Student: A tyrosine stands out on one helix of this site, near a strip of hydrophobic strand residues. The target is a polynucleotide kinase PNKP phosphatase domain-containing protein from Caldivirga, possibly just one domain of it.

Target: MAVAYVSFDIDGTLVDSTSRLKLCYVNGFIDWDCFLDCSKLHLDSPLVNAIEYANSLARRKLGILLLTGRPERMRQCTVKQLTGYGLLGFVDLIMRPNDNHDPDPVYKAQALAKVLSKYPVVVHFDDNPDTVRAIRGIGVDAVLV

Starting minibinder: SKKKRKKFKKIFEKNKKKYKKAFDDGELNFDEIFDQMEEEFEDLSDEFDDDDDEEYEELIIYFFAEFYKYLQQDKK

Modelled complex:
């Protein structure tokens, strides 16, 4: 059991998904079915400093949590992707239910709040400023990356 | 506590540029910077009793996260 936990978003925080996002722009809008597609993860690249930073925390026996808006159906490909990028490990991968369509700030704050008694998270990392604000709103320190 | 966080912040602000330079120059990795931050905060450890040990560790983790944020400001 870890003494303390740190949580990370995936897209834009551990993974550079900008090429996948660009491919999925259709008529000025994001095609989310296109973006949330395992077959397109090969377009991504690691955010190397983020992976190394997360690994430094894991080596110090801090619990690493992954908190993502990616849906549950992407679980296996997400784990494969992050393992291939050299992420040493994580305690839990918390993913959006396949039928959940809430905005990321709403979903992620609610999901984190539900697990705080089990995983006392001391800081969350996210590239979405609205998500950072929402997580601060439930009393958890958050860092905008 | 907010008083203790301010003391940690003062030490972090004093040293953050040194840490960033060492990281950017490839002289120190994240593990080595964490060790140096722990060493710099060591004098504050006696302000925490056994009931506050978790707060001490949480503050170290928090300021290591602030260091990571500081690294990103020139790269965005």
């Amino acid at each position: 059991m870890a003494v303390a936990y740190v949580s990370f978003d995936i897209d834009g925080t551990l993974v550079d998904s900008t090429s996948r996002l660009k491919l999925c722009y259709v008529n000025g809008f994001i095609d989310w079915d296109c973006f949330l597609d395992c077959s397109k993860l090969h377009l991504d690249s690691p955010l190397v400093n983020a992976i190394e930073y997360a690994n430094s925390l894991a080596r110090r026996k801090l619990g690493i949590l992954l908190l993502t808006g990616r849906p549950e159906r992407m679980r296996q490909c997400t784990v494969k992707q992050l393992t291939g990028y050299g992420l040493l490990g994580f305690v839990d991968l918390i993913m959006r239910p396949n039928d959940n369509h809430d905005p990321d700030p709403v979903y992620k704050a609610q999901a984190l709040a539900k697990v705080l008694s089990k995983y006392p998270v001391v800081v969350h990392f996210d590239d979405n400023p609205d998500t950072v604000r929402a997580i601060r709103g439930i009393g958890v320190d958050a860092v905008l990356v | 506590s907010k008083k203790k966080r301010k003391k940690f912040k003062k030490i972090f602000e004093k040293n953050k540029k040194k840490y960033k330079k060492a990281f950017d120059d490839g002289e120190l990795n994240f593990d080595e910077i964490f060790d140096q931050m722990e060493e710099e905060f060591e004098d504050l450890s006696d302000e925490f009793d056994d009931d506050d040990d978790e707060e001490y560790e949480e503050l170290i983790i928090y300021f290591f996260a602030e260091f990571y944020k500081y690294l990103q400001q020139d790269k965005k």

How do they meet?

Tutor: That tyrosine is the target's Tyr53. The binder's second helix runs past it toward the target's Arg59 and Arg60, while the third covers the strands. All structures and outcomes here are predictions, with no affinity measurements behind them. Each trial mutates the binder and is compared with the parent sequence, the best design so far.

Student: What happens with isoleucine 61 to methionine, tyrosine 68 to glycine and lysine 76 to glutamate?

Tutor: Together they are predicted to diminish binding sharply. In the third helix, Met61 keeps the target's Leu62 but loses Val122, and Gly68 has no ring to lie against its Ala50, Tyr53, Phe125 and Val145. The binder's tail also loses its hydrogen bond to Val145. Lost hydrophobic contact is a plausible cause, though the mutations share the blame.

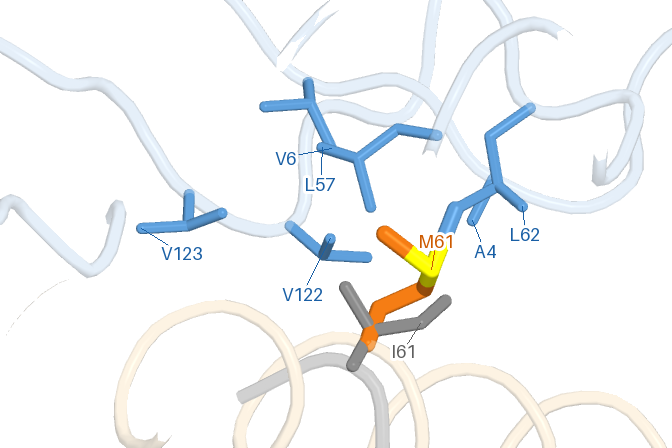
Isoleucine 61 to methionine near the target's Leu62 and Val122, with the old side chain gray, the new one orange and target residues blue. Throughout, dashed lines are the polar contacts of just the one model drawn; only those that persist from model to model count as bonds in the text.

Student: And aspartate 53 to glutamate, in the third helix?

Tutor: It is predicted to be harmless, with no gain, so the parent sequence stays. Neither acid makes lasting contact with the target.

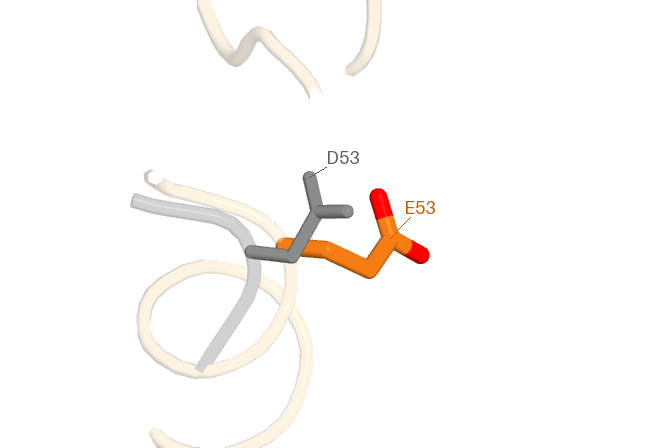
Aspartate 53 to glutamate, with no target residue close enough to draw.

Student: What about glutamate 58 to tryptophan, further along?

Tutor: The prediction is that it diminishes binding. Both side chains rest against the target's Val122, but the binder's Ile61 now loses that valine. The bulky ring may disturb its neighbor's fit.

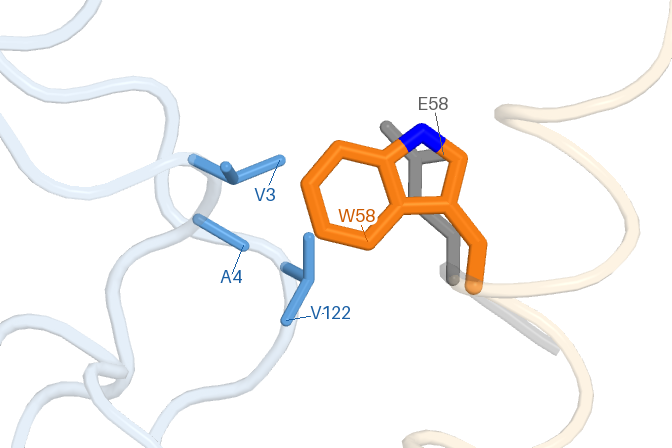
Glutamate 58 to tryptophan beside the target's Val3, Ala4 and Val122.

Student: Suppose we combine isoleucine 61 to glutamine, phenylalanine 64 to leucine and alanine 65 to lysine.

Tutor: That is predicted to be very harmful. On the target, Gln61 loses Val122 and Leu64 loses Leu57. Lys65 gains a salt bridge to Asp141 but gives up alanine's contact with Val123 and its backbone hydrogen bond to Tyr53. The new charge pair apparently cannot repay the lost fit.

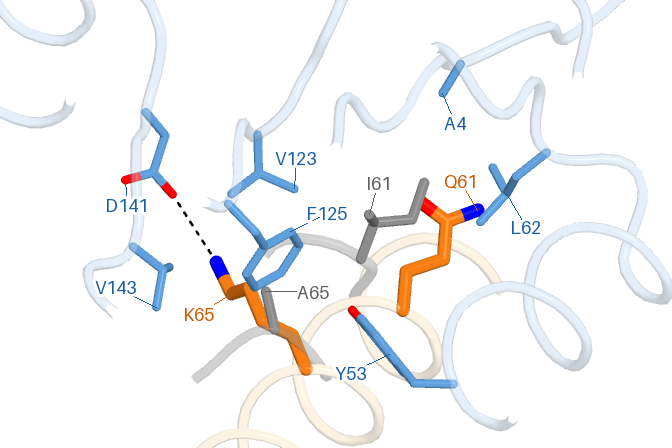
Alanine 65 to lysine and isoleucine 61 to glutamine, near the target's Tyr53, Leu62, Phe125 and Asp141.

Student: How does tyrosine 68 to phenylalanine fare?

Tutor: It is predicted to boost binding, and it enters the parent sequence. The ring still meets the target's Ala50, Tyr53 and Phe125, though no longer Val145. The binder's Glu38 gains a salt bridge to Arg60, Phe30 reaches Asn49, and Lys69 no longer sits near the like-charged Arg136. Dropping the hydroxyl may suit this greasy patch, or let the binder settle differently.

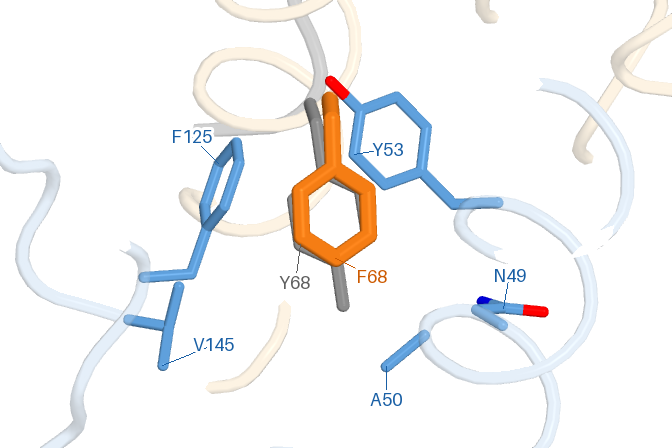
Tyrosine 68 to phenylalanine among the target's Ala50, Tyr53, Phe125 and Val145.

Student: Next come aspartate 31 to asparagine, glutamate 38 to aspartate and lysine 69 to valine.

Tutor: The set is predicted to be harmless, but is not kept. In the second helix, Asn31 still touches the target's Ser56 but loses the salt bridges to Arg59 and Arg60, and the shorter Asp38 loses Arg60. Val69 meets Val143 as lysine did. Those bridges seem dispensable here, perhaps because the binder's Asp35 remains.

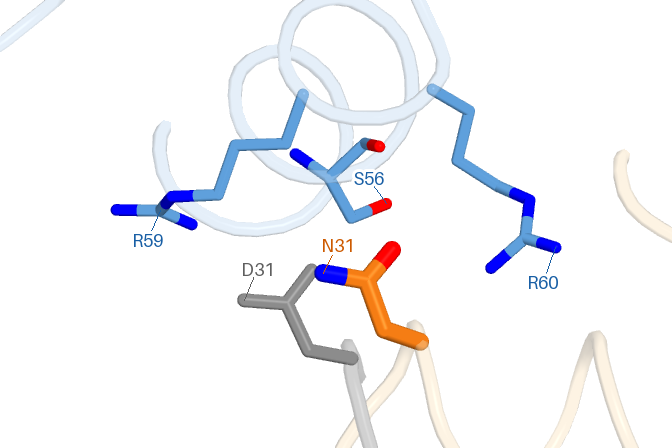
Aspartate 31 to asparagine facing the target's Ser56, Arg59 and Arg60.

Student: What of aspartate 31 to glutamine, aspartate 35 to glutamine and isoleucine 61 to leucine?

Tutor: They are predicted to diminish binding greatly, and no reliable pose emerges. Two acids that paired with the target's arginines are neutralized, and a hydrophobic contact is reshaped. Either change could be responsible.

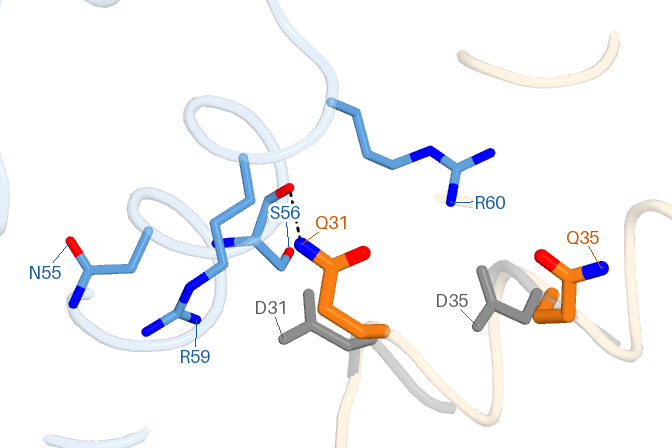
Aspartates 31 and 35 to glutamine, near the target's Ser56, Arg59 and Arg60.

Student: And arginine 5 to glutamate, glutamate 54 to lysine and tyrosine 62 to arginine?

Tutor: This combination is predicted to be helpful, and all three join the parent sequence. Position 5, in the first helix, and position 54, in the third, have no lasting target contact just before or after. Arg62 grazes the target's Asp141, as the tyrosine did, and now Val122 too. A positive charge near that acid may help, but the contacts explain little and no mutation can be singled out.

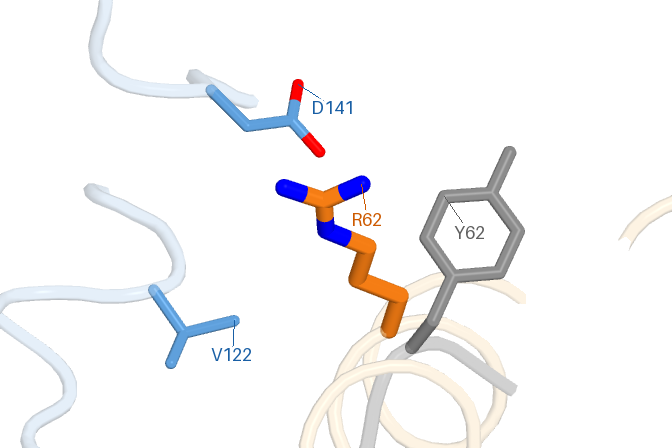
Tyrosine 62 to arginine beside the target's Val122 and Asp141.

Student: What does phenylalanine 23 to glutamate do, in the first helix?

Tutor: It is predicted to be severely harmful. The ring lay against the target's Asn49, and glutamate hydrogen-bonds to it instead, while the binder's tail lets go of Val145. The ring may provide cover, or support for the binder's own fold, that a hydrogen bond cannot replace.

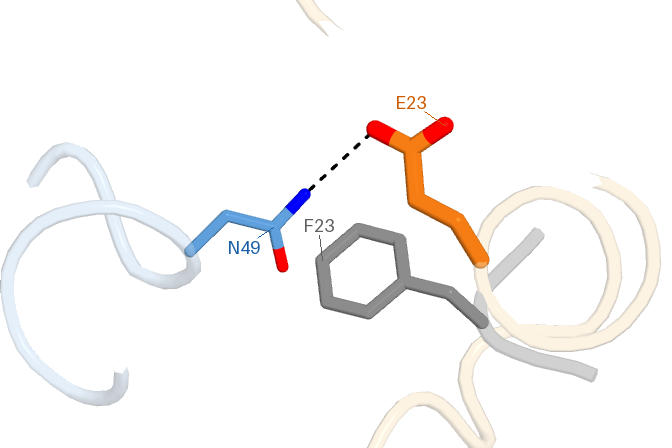
Phenylalanine 23 to glutamate by the target's Asn49, with the old binder laid onto the new pose.

Student: What about isoleucine 61 to methionine alone?

Tutor: Even alone, it is predicted to diminish binding steeply. Methionine keeps the target's Leu62 and Val122 and adds Ala4 and Val6, while the binder's Asp31 eases off Ser56 and its tail leaves Val145. More contacts need not mean a better fit: isoleucine's compact, branched shape may seat the helix better.

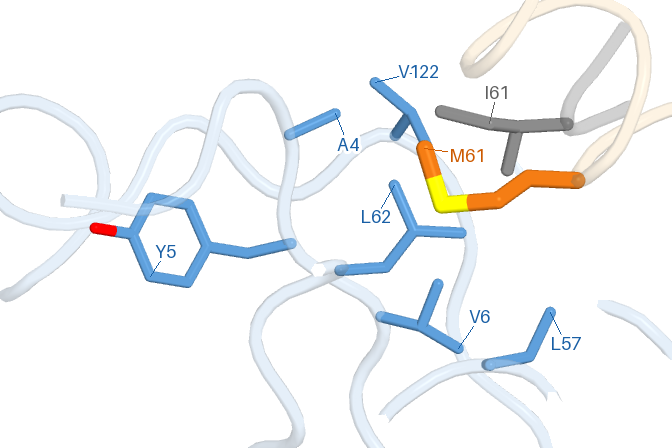
Isoleucine 61 to methionine among the target's Ala4, Val6, Leu62 and Val122.

Student: And phenylalanine 64 to isoleucine?

Tutor: That is predicted to be very harmful. In this parent sequence the ring rests on the target's Arg60. Isoleucine meets Tyr53 instead, and the binder's Ala65 loses its backbone hydrogen bond to that tyrosine. A side chain branching close to the backbone may fit poorly here.

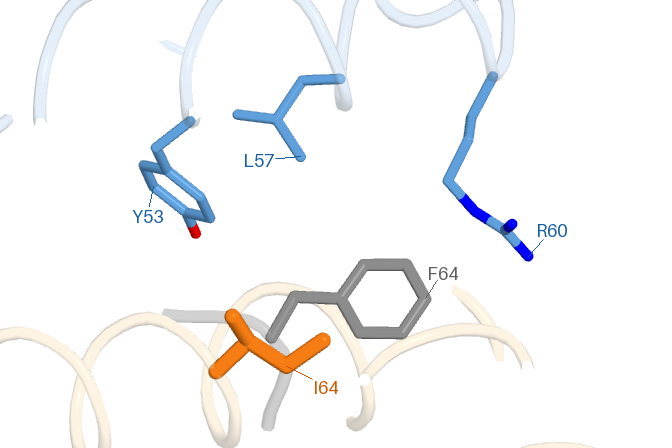
Phenylalanine 64 to isoleucine near the target's Tyr53, Leu57 and Arg60.

Student: Take lysine 20 to valine, arginine 62 to lysine and phenylalanine 68 to tyrosine.

Tutor: They are predicted to be harmless overall, and the parent sequence stands. Position 20, in the first helix, stays off the target. Lys62 remains positive and brushes the target's Asp141, and Tyr68 regains Val145 as the tail releases it. Phenylalanine's earlier advantage may therefore depend on context.

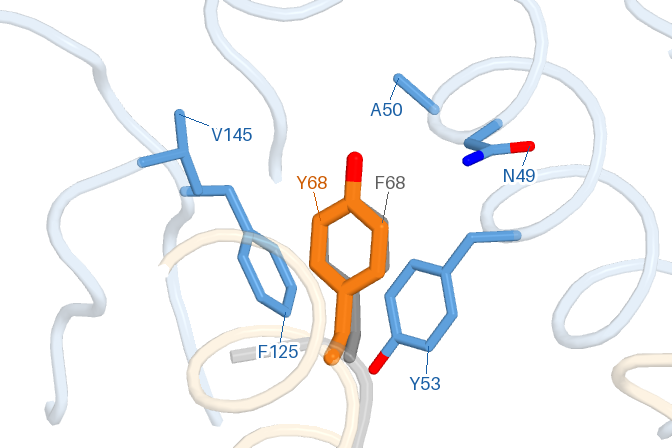
Phenylalanine 68 to tyrosine among the target's Ala50, Tyr53, Phe125 and Val145.

Student: How about aspartate 31 to asparagine, glutamate 58 to lysine and lysine 76 to glutamine?

Tutor: These are predicted to diminish binding. Asn31 hydrogen-bonds to the target's Arg60 but loses the Arg59 salt bridge, Lys58 still touches Val122, and Gln76 leaves Val145. Since Asn31 was tolerated earlier, the charge reversal at 58 is a suspect, though it is not isolated.

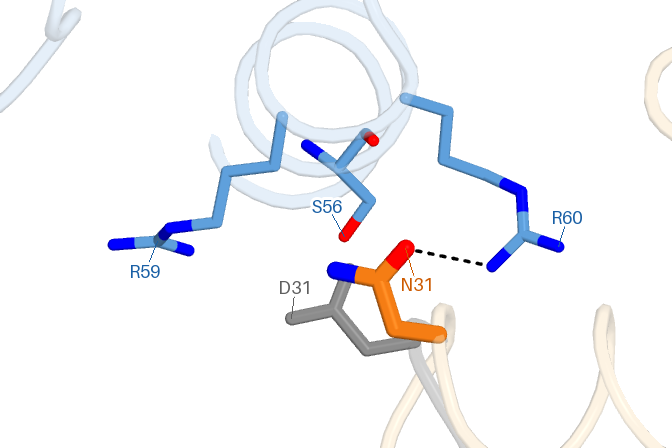
Aspartate 31 to asparagine beside the target's Ser56, Arg59 and Arg60.

Student: Now phenylalanine 34 to lysine, glutamate 38 to tyrosine and phenylalanine 64 to aspartate?

Tutor: Together they are predicted to be harmless, though they are not adopted. Lys34 loses the target's Tyr53, but hydrogen-bonds to Ser56 and lies along Leu57 and Arg60. Tyr38 trades a salt bridge for resting on Arg60, and Asp64 hydrogen-bonds to Tyr53. These new contacts may offset the lost phenylalanines, so position 64 need not always be aromatic.

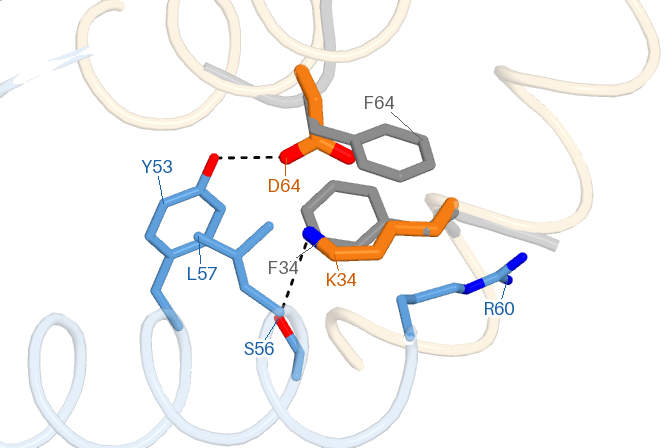
Phenylalanine 34 to lysine and phenylalanine 64 to aspartate, around the target's Tyr53, Ser56, Leu57 and Arg60.

Student: What follows from phenylalanine 23 to leucine, phenylalanine 34 to leucine and lysine 76 to arginine?

Tutor: They are predicted to diminish binding drastically. Leu23 no longer reaches the target's Asn49, Leu34 keeps Arg60 but loses Tyr53 and Ser56, and Arg76 leaves Val145. Leucine is hydrophobic too, but it may be too short to stand in for these rings.

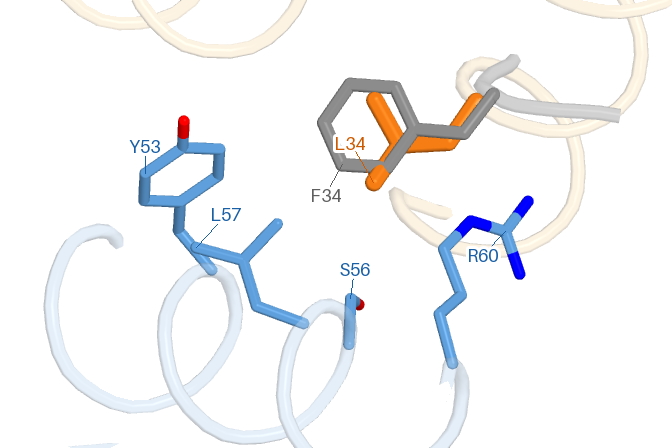
Phenylalanine 34 to leucine near the target's Tyr53, Ser56 and Arg60.

Student: And phenylalanine 64 to glutamate, alanine 65 to methionine and phenylalanine 68 to tyrosine?

Tutor: The group is predicted to be harmful. Glu64 only skims the target's Tyr53 and Arg60, while Tyr68 keeps the ring's contacts. Met65 retains Val123 but loses Phe125 and the hydrogen bond to Tyr53. The binder's Glu58 and Ile61 both leave Val122, suggesting that bulk at 65 may lift the helix.

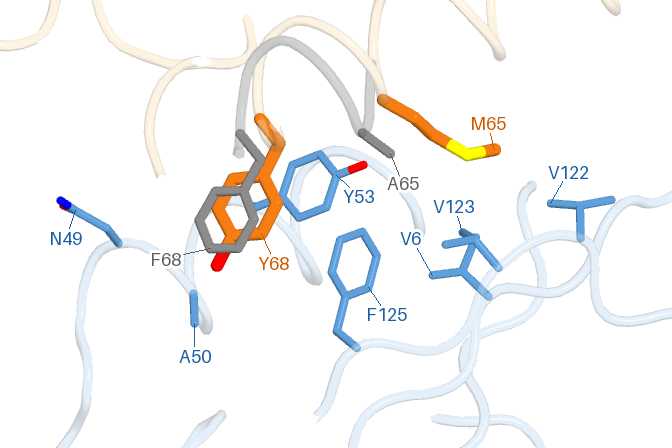
Phenylalanine 68 to tyrosine and alanine 65 to methionine, near the target's Tyr53, Val123 and Phe125.

Student: What about aspartate 31 to lysine, aspartate 35 to arginine and lysine 75 to glutamate?

Tutor: They are predicted to be highly harmful. The salt bridges from both aspartates vanish: Lys31 sits near the target's equally positive Arg59, and Arg35 loses Arg60. Glu75, late in the third helix, gives up only a faint touch on Asn49. Repulsion from the arginines is the likeliest explanation.

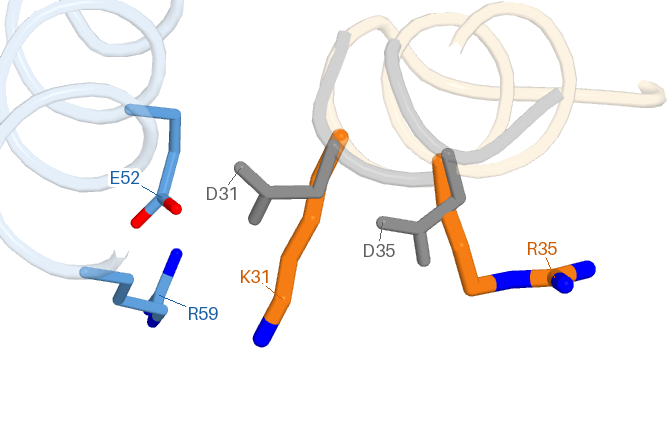
Aspartate 31 to lysine and aspartate 35 to arginine, near the target's Glu52 and Arg59, with the old binder laid onto the new pose.

Student: And isoleucine 61 to glutamine by itself?

Tutor: It is predicted to diminish binding heavily, leaving no dependable pose. A polar amide is probably a poor partner for the target's Leu62 and Val122, where isoleucine nestles.

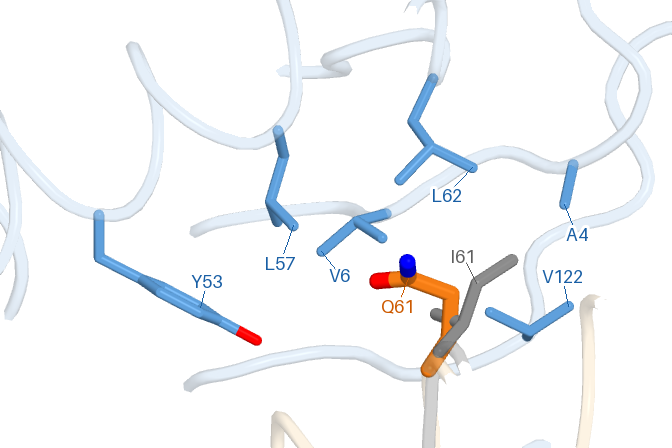
Isoleucine 61 to glutamine among the target's Val6, Leu57, Leu62 and Val122.

Student: What does lysine 76 to methionine do?

Tutor: It is predicted to be harmless, and the parent sequence is unchanged. The tail loses both its touch on the target's Val145 and its hydrogen bond to that backbone, so this contact probably contributed little to earlier outcomes.

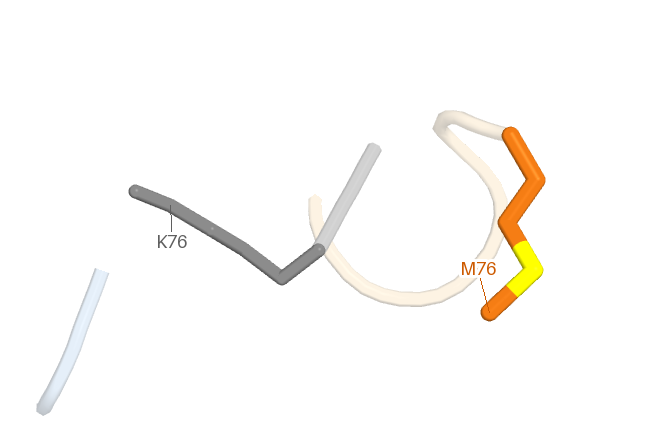
Lysine 76 to methionine, with the old binder laid onto the new pose and no target residue close enough to draw.

Student: Which design comes out best?

Tutor: The one carrying tyrosine 68 to phenylalanine, arginine 5 to glutamate, glutamate 54 to lysine and tyrosine 62 to arginine. It is predicted to bind far better than the start, with a confidently modelled interface.

Final sequence: SKKKEKKFKKIFEKNKKKYKKAFDDGELNFDEIFDQMEEEFEDLSDEFDDDDDKEYEELIIRFFAEFFKYLQQDKK

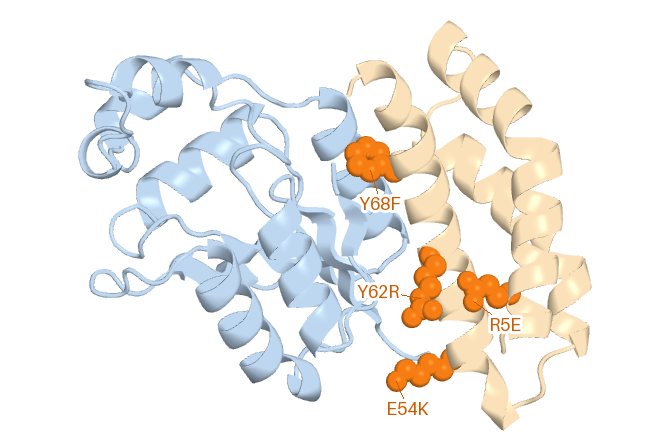
The final complex, with the target pale blue, the binder pale orange and side chains that differ from the start as orange spheres.

Student: So what does this target want from a binder?

Tutor: The predictions favor a closely fitted third helix: isoleucine at 61 against the target's Leu62 and Val122, a small alanine at 65 over Val123 and Phe125, and an aromatic ring at 68, preferably phenylalanine, beside Ala50 and Tyr53. They also favor the binder's Phe23 against Asn49, and acids at 31 and 35 facing Arg59 and Arg60, although Asn31 can be tolerated. Phenylalanines suit 34 and 64, with polar replacements tolerated in one combination. A positive residue at 62 may help, while the tail matters little.

They disfavor methionine or glutamine at 61, tryptophan at 58, isoleucine at 64 and glutamate at 23. On the evidence of combined mutations, also avoid bulk at 65, losing the ring at 68 and positive charges opposite the target's arginines.